# Minibinder design against a phosphodiester glycosidase domain-containing protein

The target is a phosphodiester glycosidase domain-containing protein from Alphaproteobacteria.

Target sequence: MKIYILILALWFTPVWSAECKDFRFRETSFTACTAKLPKDDIRLFLHDKTGKNFGQFQKLGNFLNQQGLDIVFATNGGMYHADRSPVGMYVENFSEFSPLITIEGPGNFGLLPNGVFCFNKREFVILETRKFAQAGVHCQYATQSGPLLVINGKIHPKFIKGGPSKFIRSGVGVSTDGLETVFLISNEPVNFHHFASVFLDHLAINNALYLDGNISRLYSPKLNRLDFGFDIGPIVAVVAPAE

Starting binder: MRLTVPYKDAEGNHINKQIRMKKQKPLSPETEKKIMKLVDKIEDLLNLMEKAPPEEQKIIEKQILDLIKEIEDILDEVGGIEVVIYIDDDDDRR

Predicted starting complex, target first:
Amino acid sequence: MKIYILILALWFTPVWSAECKDFRFRETSFTACTAKLPKDDIRLFLHDKTGKNFGQFQKLGNFLNQQGLDIVFATNGGMYHADRSPVGMYVENFSEFSPLITIEGPGNFGLLPNGVFCFNKREFVILETRKFAQAGVHCQYATQSGPLLVINGKIHPKFIKGGPSKFIRSGVGVSTDGLETVFLISNEPVNFHHFASVFLDHLAINNALYLDGNISRLYSPKLNRLDFGFDIGPIVAVVAPAE
Amino acid sequence: MRLTVPYKDAEGNHINKQIRMKKQKPLSPETEKKIMKLVDKIEDLLNLMEKAPPEEQKIIEKQILDLIKEIEDILDEVGGIEVVIYIDDDDDRR
């Protein structure tokens, strides 16, 4: 009997730690997906080998399956134009495909301050755009997006508590030590202040960035969840060897 | 199974349709394959509708809604479903 218990415990040790959870905050439903360094393999994806946008989680999943990989979870990886090209800076495996945008502009992307989500095998970083431009951070992957949601423990100064504009929203946060990232999607329409408050007050995240460019979507096989619709642009995904 | 269909309808409304099975059971491989084929068709039609002239968008939307209904019927027969629809006609995403 004691030997059987030990054997069963060894069979439940995962190769990766990424996890998605449903929860409620202020009577509203959310889903958060966490990835941790160094255990989790997280990447940005935009184009297949022919230069065509993936656009859909299932197309990315098929591409990865041909390489012996499965998606642990996937979500929006940044904002995009009508042709699904990145609006701001986009770096994939150290190659810059779109440059940093430092000027104010229309829409959510241009609602300053905005920022960059930058990561490599050692850390996750979210920096305000002008600070990013000066910092010299080495990004294996980067996506510029906006607005920032939480800035060094403070909600974005332009967000209105009780603001009337409510949408299904998605964003990303980073832990203070830079070893964890959390992706958040709302399951009900919320305003920016409410959405940012989940990162700050529920997830204890002091730096977070808005990712929704048009349509917020999540794929989580573990939650048996597949969001699908119009093509999106950049996709962020945690991947693992296929079983 | 839990499916979310975020899209923009022919009238410009932002739709988020959430379909959730009441019982969290694995689908048979044959049922899952059938669902994923329907998902692929809907994705293609959504992209077609986005590029289509306004007079064609309603026809394409009807085809999309019929395929979504087919998914709902399959899942409902397996274990029952709950459906929630959020509609937003504001294009300002702030």

All structures and binding outcomes here come from computation, not measurement.

## 1. K8R

It seems that K8R, placed in the starting design, is inconsequential for predicted binding. Lysine and arginine on the binder's first strand both rest against target F230, as suits two long, positive side chains. The starting design remains the reference, the best design so far.

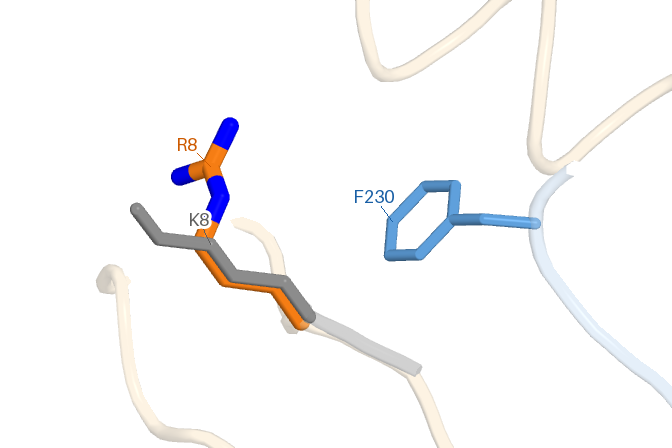
K8R beside target F230, with the old side chain gray, the new one orange and target residues blue. Dashes in these pictures mark polar contacts in a single prediction; some don't hold up in repeat predictions, and the text doesn't count them.

## 2. L3R

The L3R mutant is predicted to bind worse and is dropped. Binder L3 lies against target L226 and F228, whereas arginine finds no lasting partner, probably because its charge suits that nonpolar patch poorly. The pose shifts: binder R2 loses its salt bridge to target D22 and its backbone pairing with N224, while binder I19 pairs with target F228.

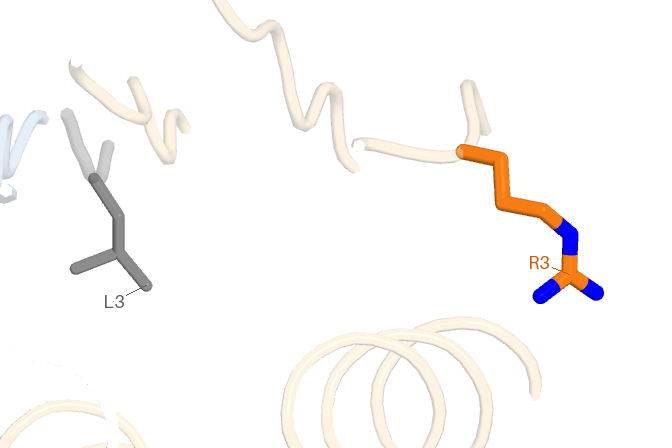
L3R, with the old binder overlaid on the new pose and no target residue near enough to draw.

## 3. T4A and Y86E

Predicted affinity following T4A and Y86E is much lower, so the reference stands. Binder T4 pairs with the backbone of target L226 and F228 and hydrogen-bonds to D227, while binder Y86 contacts target E188 and P189. Alanine lacks the hydroxyl, and glutamate could repel E188. The mutant has no reliable pose, and either substitution could be responsible.

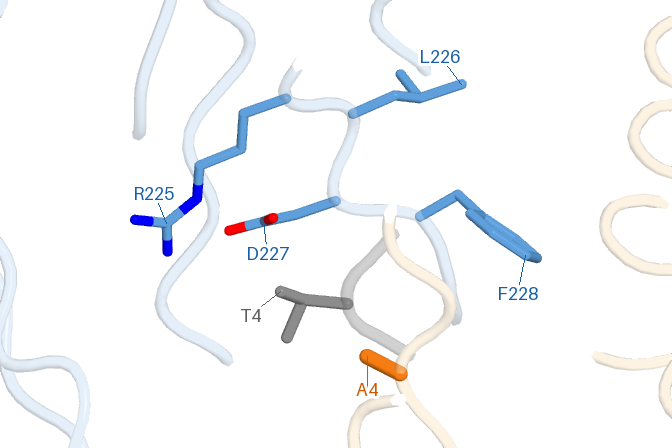
T4A overlaid on the reference pose, near target R225, L226, D227 and F228.

## 4. M36I

In the reference, M36I appears unfavorable to predicted binding and is not kept. Methionine on the binder's helix reaches target Q58 and L226; isoleucine keeps Q58 but trades L226 for F228. Binder Y86 gains target I168, but binder R2 loses its salt bridge to D22. A longer, flexible side chain may fit better here.

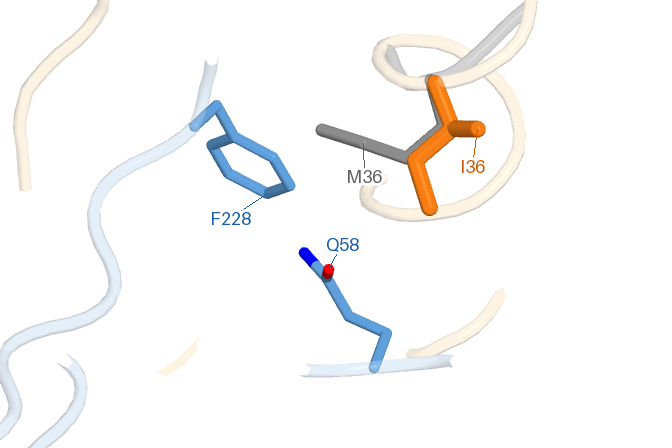
M36I near target Q58 and F228, with the old binder overlaid on the new pose.

## 5. N16L and N47T

The mutant with N16L and N47T is expected to bind worse and is set aside. Binder position 16 touches target I168 with either residue. Binder N47 hydrogen-bonds to target D231, including its backbone, whereas the shorter threonine only grazes it. Binder T4 also loses its pairing with target L226, and Y86 its contact with E188. The lost D231 bonds are a plausible cause, though neither substitution is tested alone.

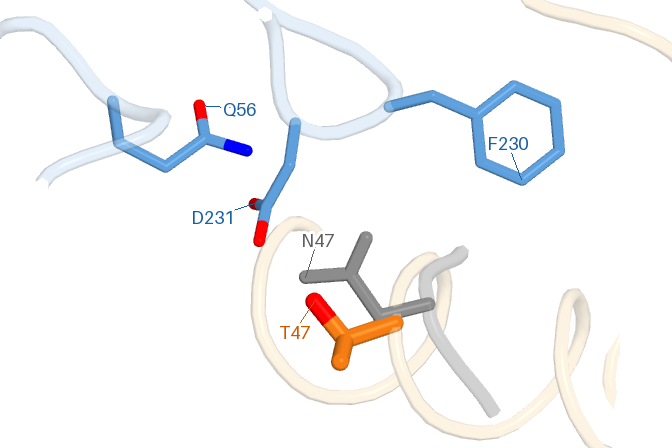
N47T near target Q56, F230 and D231.

## 6. E43K and R93M

Computed affinity after E43K and R93M falls sharply, leaving the reference unchanged. Binder E43 sits against target Q56 and F228, while binder R93 only brushes N108 and F167. One substitution reverses a charge and the other removes one, but without a trustworthy pose their effects cannot be traced.

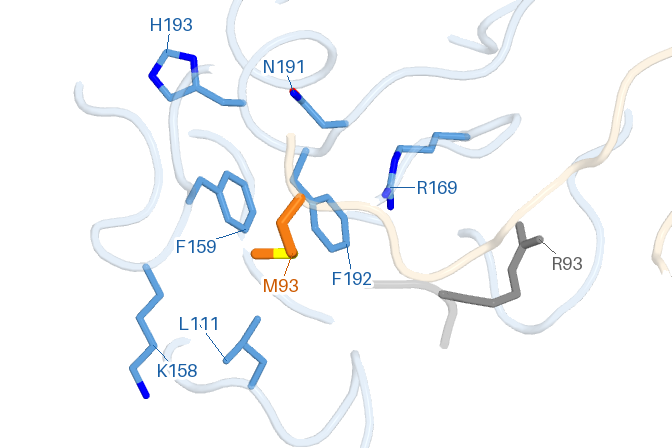
R93M overlaid on the reference pose, near target residues including K158, F159, R169 and F192.

## 7. R2F and E43D

Together, R2F and E43D seem highly unfavorable to predicted binding and are discarded. Binder R2 forms a salt bridge with target D22 and a hydrogen bond with N187, and phenylalanine's ring can supply neither. Aspartate at binder position 43 has less reach toward target Q56 and F228. Both losses could matter, but the mutant's pose is too uncertain to tell.

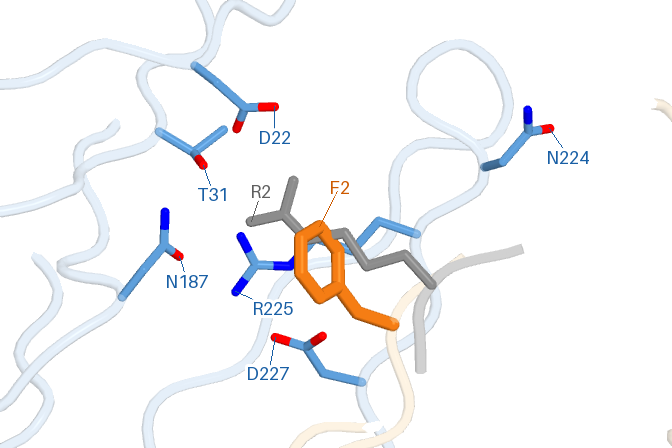
R2F overlaid on the reference pose, near target residues including D22, N187 and R225.

## 8. E43Y and R94H

The mutant with E43Y and R94H is predicted to bind far worse, so the reference holds. Tyrosine may be too bulky beside target Q56 and F228. Histidine replaces the binder's terminal R94, which touches target G107 and makes a backbone hydrogen bond to R169. No dependable pose emerges to distinguish these effects.

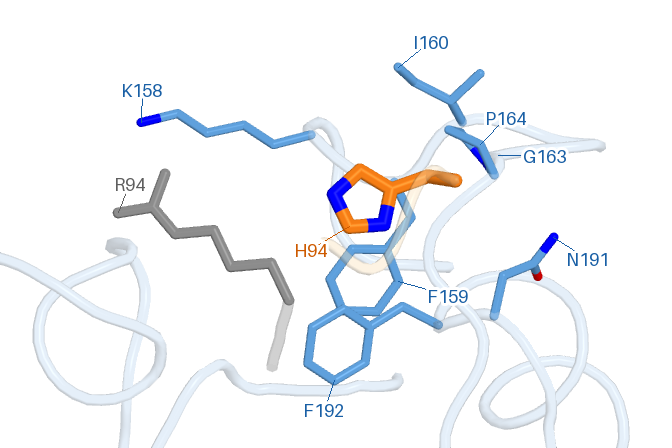
R94H overlaid on the reference pose, near target residues including K158, F159, I160 and F192.

## 9. T4K and R94L

Modelled affinity following T4K and R94L is lower, and neither is kept. Binder K4 makes no steady contact, giving up threonine's bonds to target L226, D227 and F228. Binder L94 settles against target L111, K158, F159 and F192 and pairs with the backbone of I160. The pose shifts much as with L3R, and binder R2 loses target D22 and N224. The new tail contacts apparently do not compensate for the disrupted strand pairing.

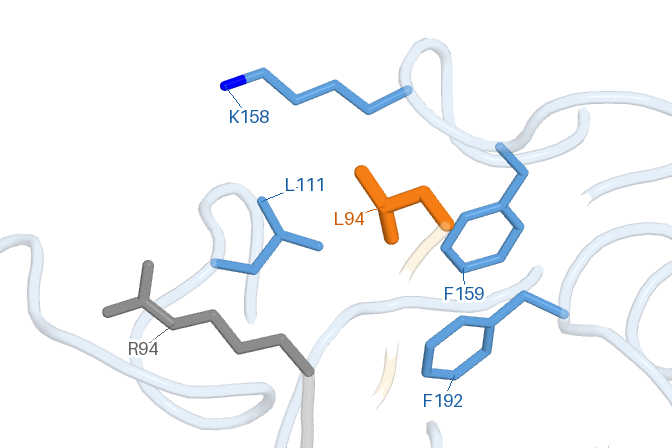
R94L among target L111, K158, F159 and F192, with the old binder overlaid on the new pose.

## 10. V39I and E43I

It seems that V39I and E43I together favor predicted binding, and this mutant becomes the reference. Binder I39 keeps valine's contact with target F228 but not L226. Binder I43 meets target Q56 and F228 as glutamate does, and binder Y7 gains contact with F230. More nonpolar surface and less charge around the F228 ring may explain the gain, which cannot be assigned to either substitution alone.

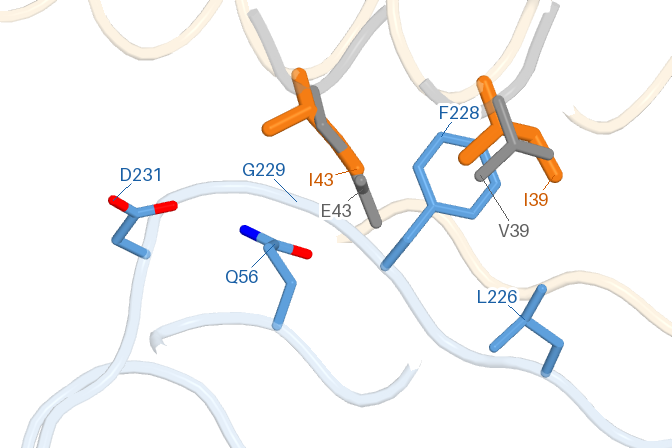
V39I and E43I near target Q56, L226, F228, G229 and D231.

## 11. I43M and Y86F

The mutant with I43M and Y86F is computed to bind much worse and is not retained. Binder M43 still touches target Q56 and F228, and binder F86 still touches E188 and P189, so the contacts do not explain the drop. Isoleucine's branched shape or tyrosine's hydroxyl may matter.

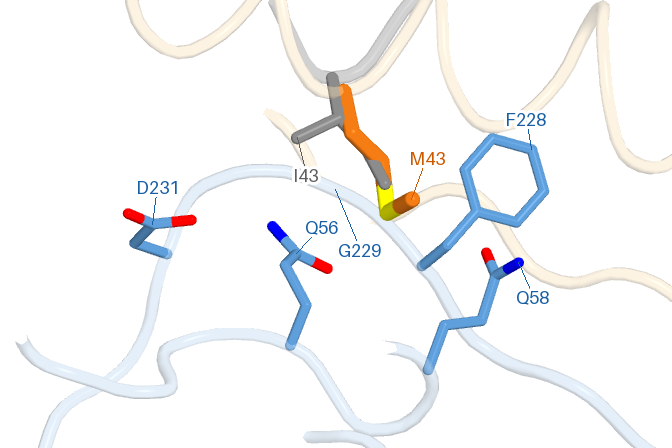
I43M near target Q56, Q58, F228, G229 and D231.

## 12. P6R

Predicted affinity following P6R is higher, making this the new reference. Binder P6 touches target I215 and R217. Arginine lies along I168, N214 and I215 and hydrogen-bonds to the backbone of G213 and N214, although binder R2 loses its bond to target N187. Binder R6 also forms a backbone hydrogen bond with target F228. Proline has no amide hydrogen to donate, so replacing it probably extends the strand pairing.

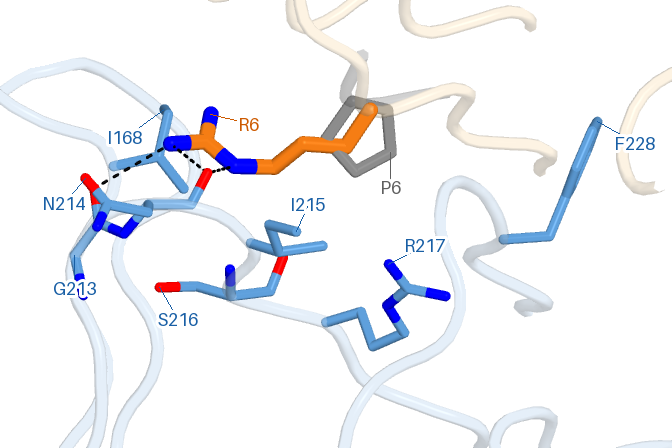
P6R near target residues including I168, G213, N214, I215 and F228.

## 13. R6L

In the reference, R6L appears favorable to predicted binding and is carried forward. Leucine gives up arginine's bonds to target G213 and N214, sits against I215 and D227, and keeps the backbone bond to F228. The gain comes even though binder Y7, K8 and E50 lose target F230 and binder D92 approaches the like-charged target D212. Arginine's polar bonds thus look dispensable: the backbone pairing likely lets both residues outdo proline, and leucine may fit I215 better.

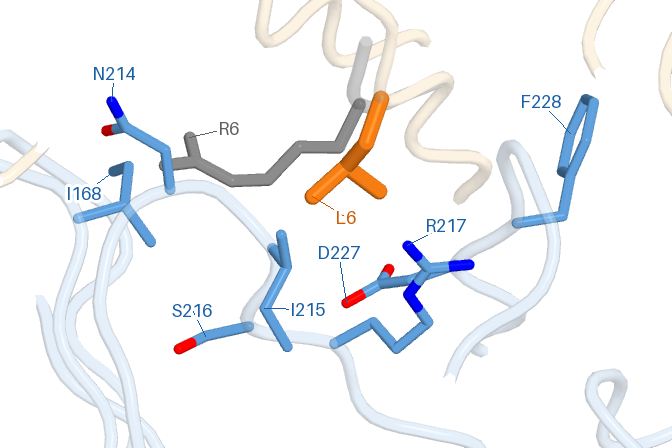
R6L near target residues including I215, R217, D227 and F228.

## 14. P53S

The P53S mutant is expected to bind about equally, so the reference stays. Neither residue in this binder loop has a stable target contact, which probably explains the indifference.

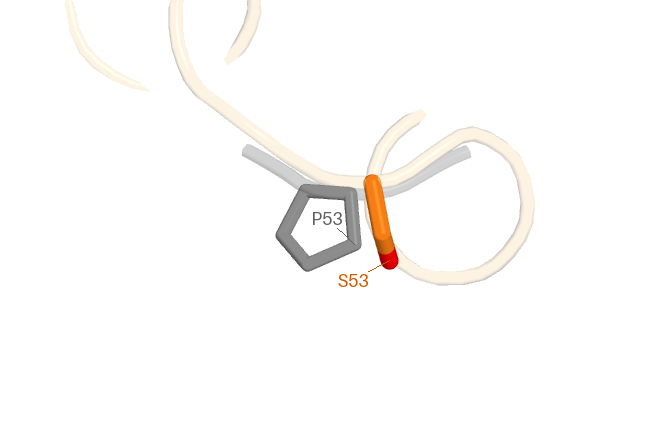
P53S, with no target residue near enough to draw.

## 15. D9N and D88E

Computed affinity following D9N and D88E is essentially unchanged, and neither is adopted. Binder position 9 stays off the interface. Binder E88 keeps aspartate's contact with target F167 and reaches further, hydrogen-bonding to N214 and the backbone of I168. Binder H14 also bonds to N214, binder R93 forms a salt bridge with target D212, and binder D92 no longer sits near that acid. These polar gains may merely replace interactions with water.

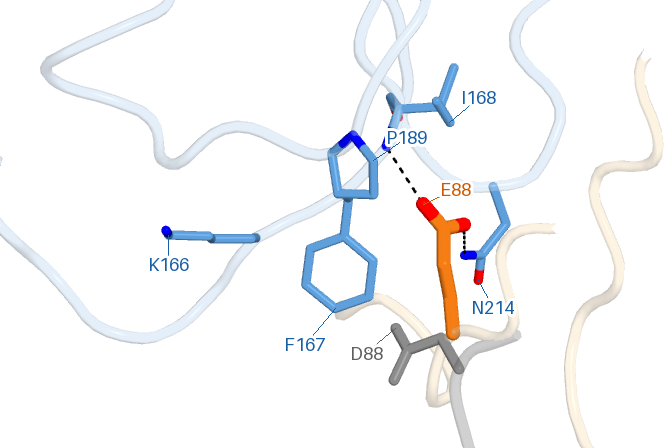
D88E near target K166, F167, I168, P189 and N214.

## Final design

The best design is mutant 13, which differs from the start by P6L, V39I and E43I. It is predicted to bind far better than the starting binder, with a confidently modelled interface.

Final binder: MRLTVLYKDAEGNHINKQIRMKKQKPLSPETEKKIMKLIDKIIDLLNLMEKAPPEEQKIIEKQILDLIKEIEDILDEVGGIEVVIYIDDDDDRR

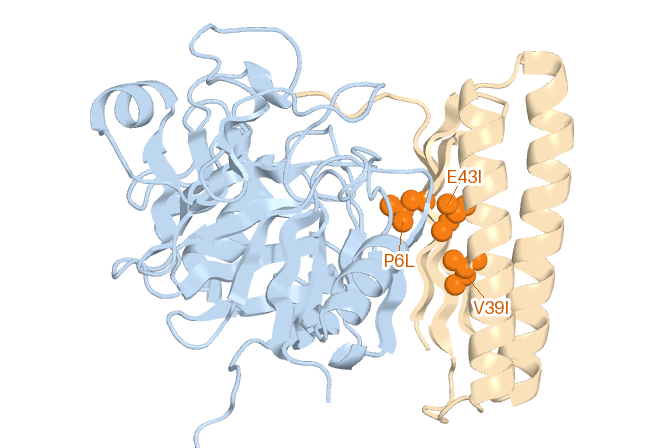
The final complex, with the target pale blue, the binder pale orange and side chains that differ from the start as orange spheres.

## What this target wants

The predictions favor a binder strand paired with the target's N224–F228 strand through the backbone of binder positions 2, 4 and 6. They favor nonpolar L3 against target L226 and leucine at binder position 6 against I215. Binder R2, bridging to target D22, and T4, bonding to D227, also look worth keeping, although both are changed only in double mutants.

On the binder's helix, the predictions favor M36 against target Q58 and L226, and the I39 and I43 pair around F228, next to binder V5 and I42. The amide of binder N47 appears suited to target D231, and binder Y86, beside target E188 and P189, is best left in place.

The substitutions to avoid, by prediction, are proline at binder position 6, arginine at 3 and isoleucine at 36. Being nonpolar may not suffice at 43: mutants carrying methionine there fare as badly as those with lysine, aspartate or tyrosine, though each has a second change. Substitutions tried at positions 8, 9, 53 and 88 make little predicted difference, and extra contacts alone do not signal a better design.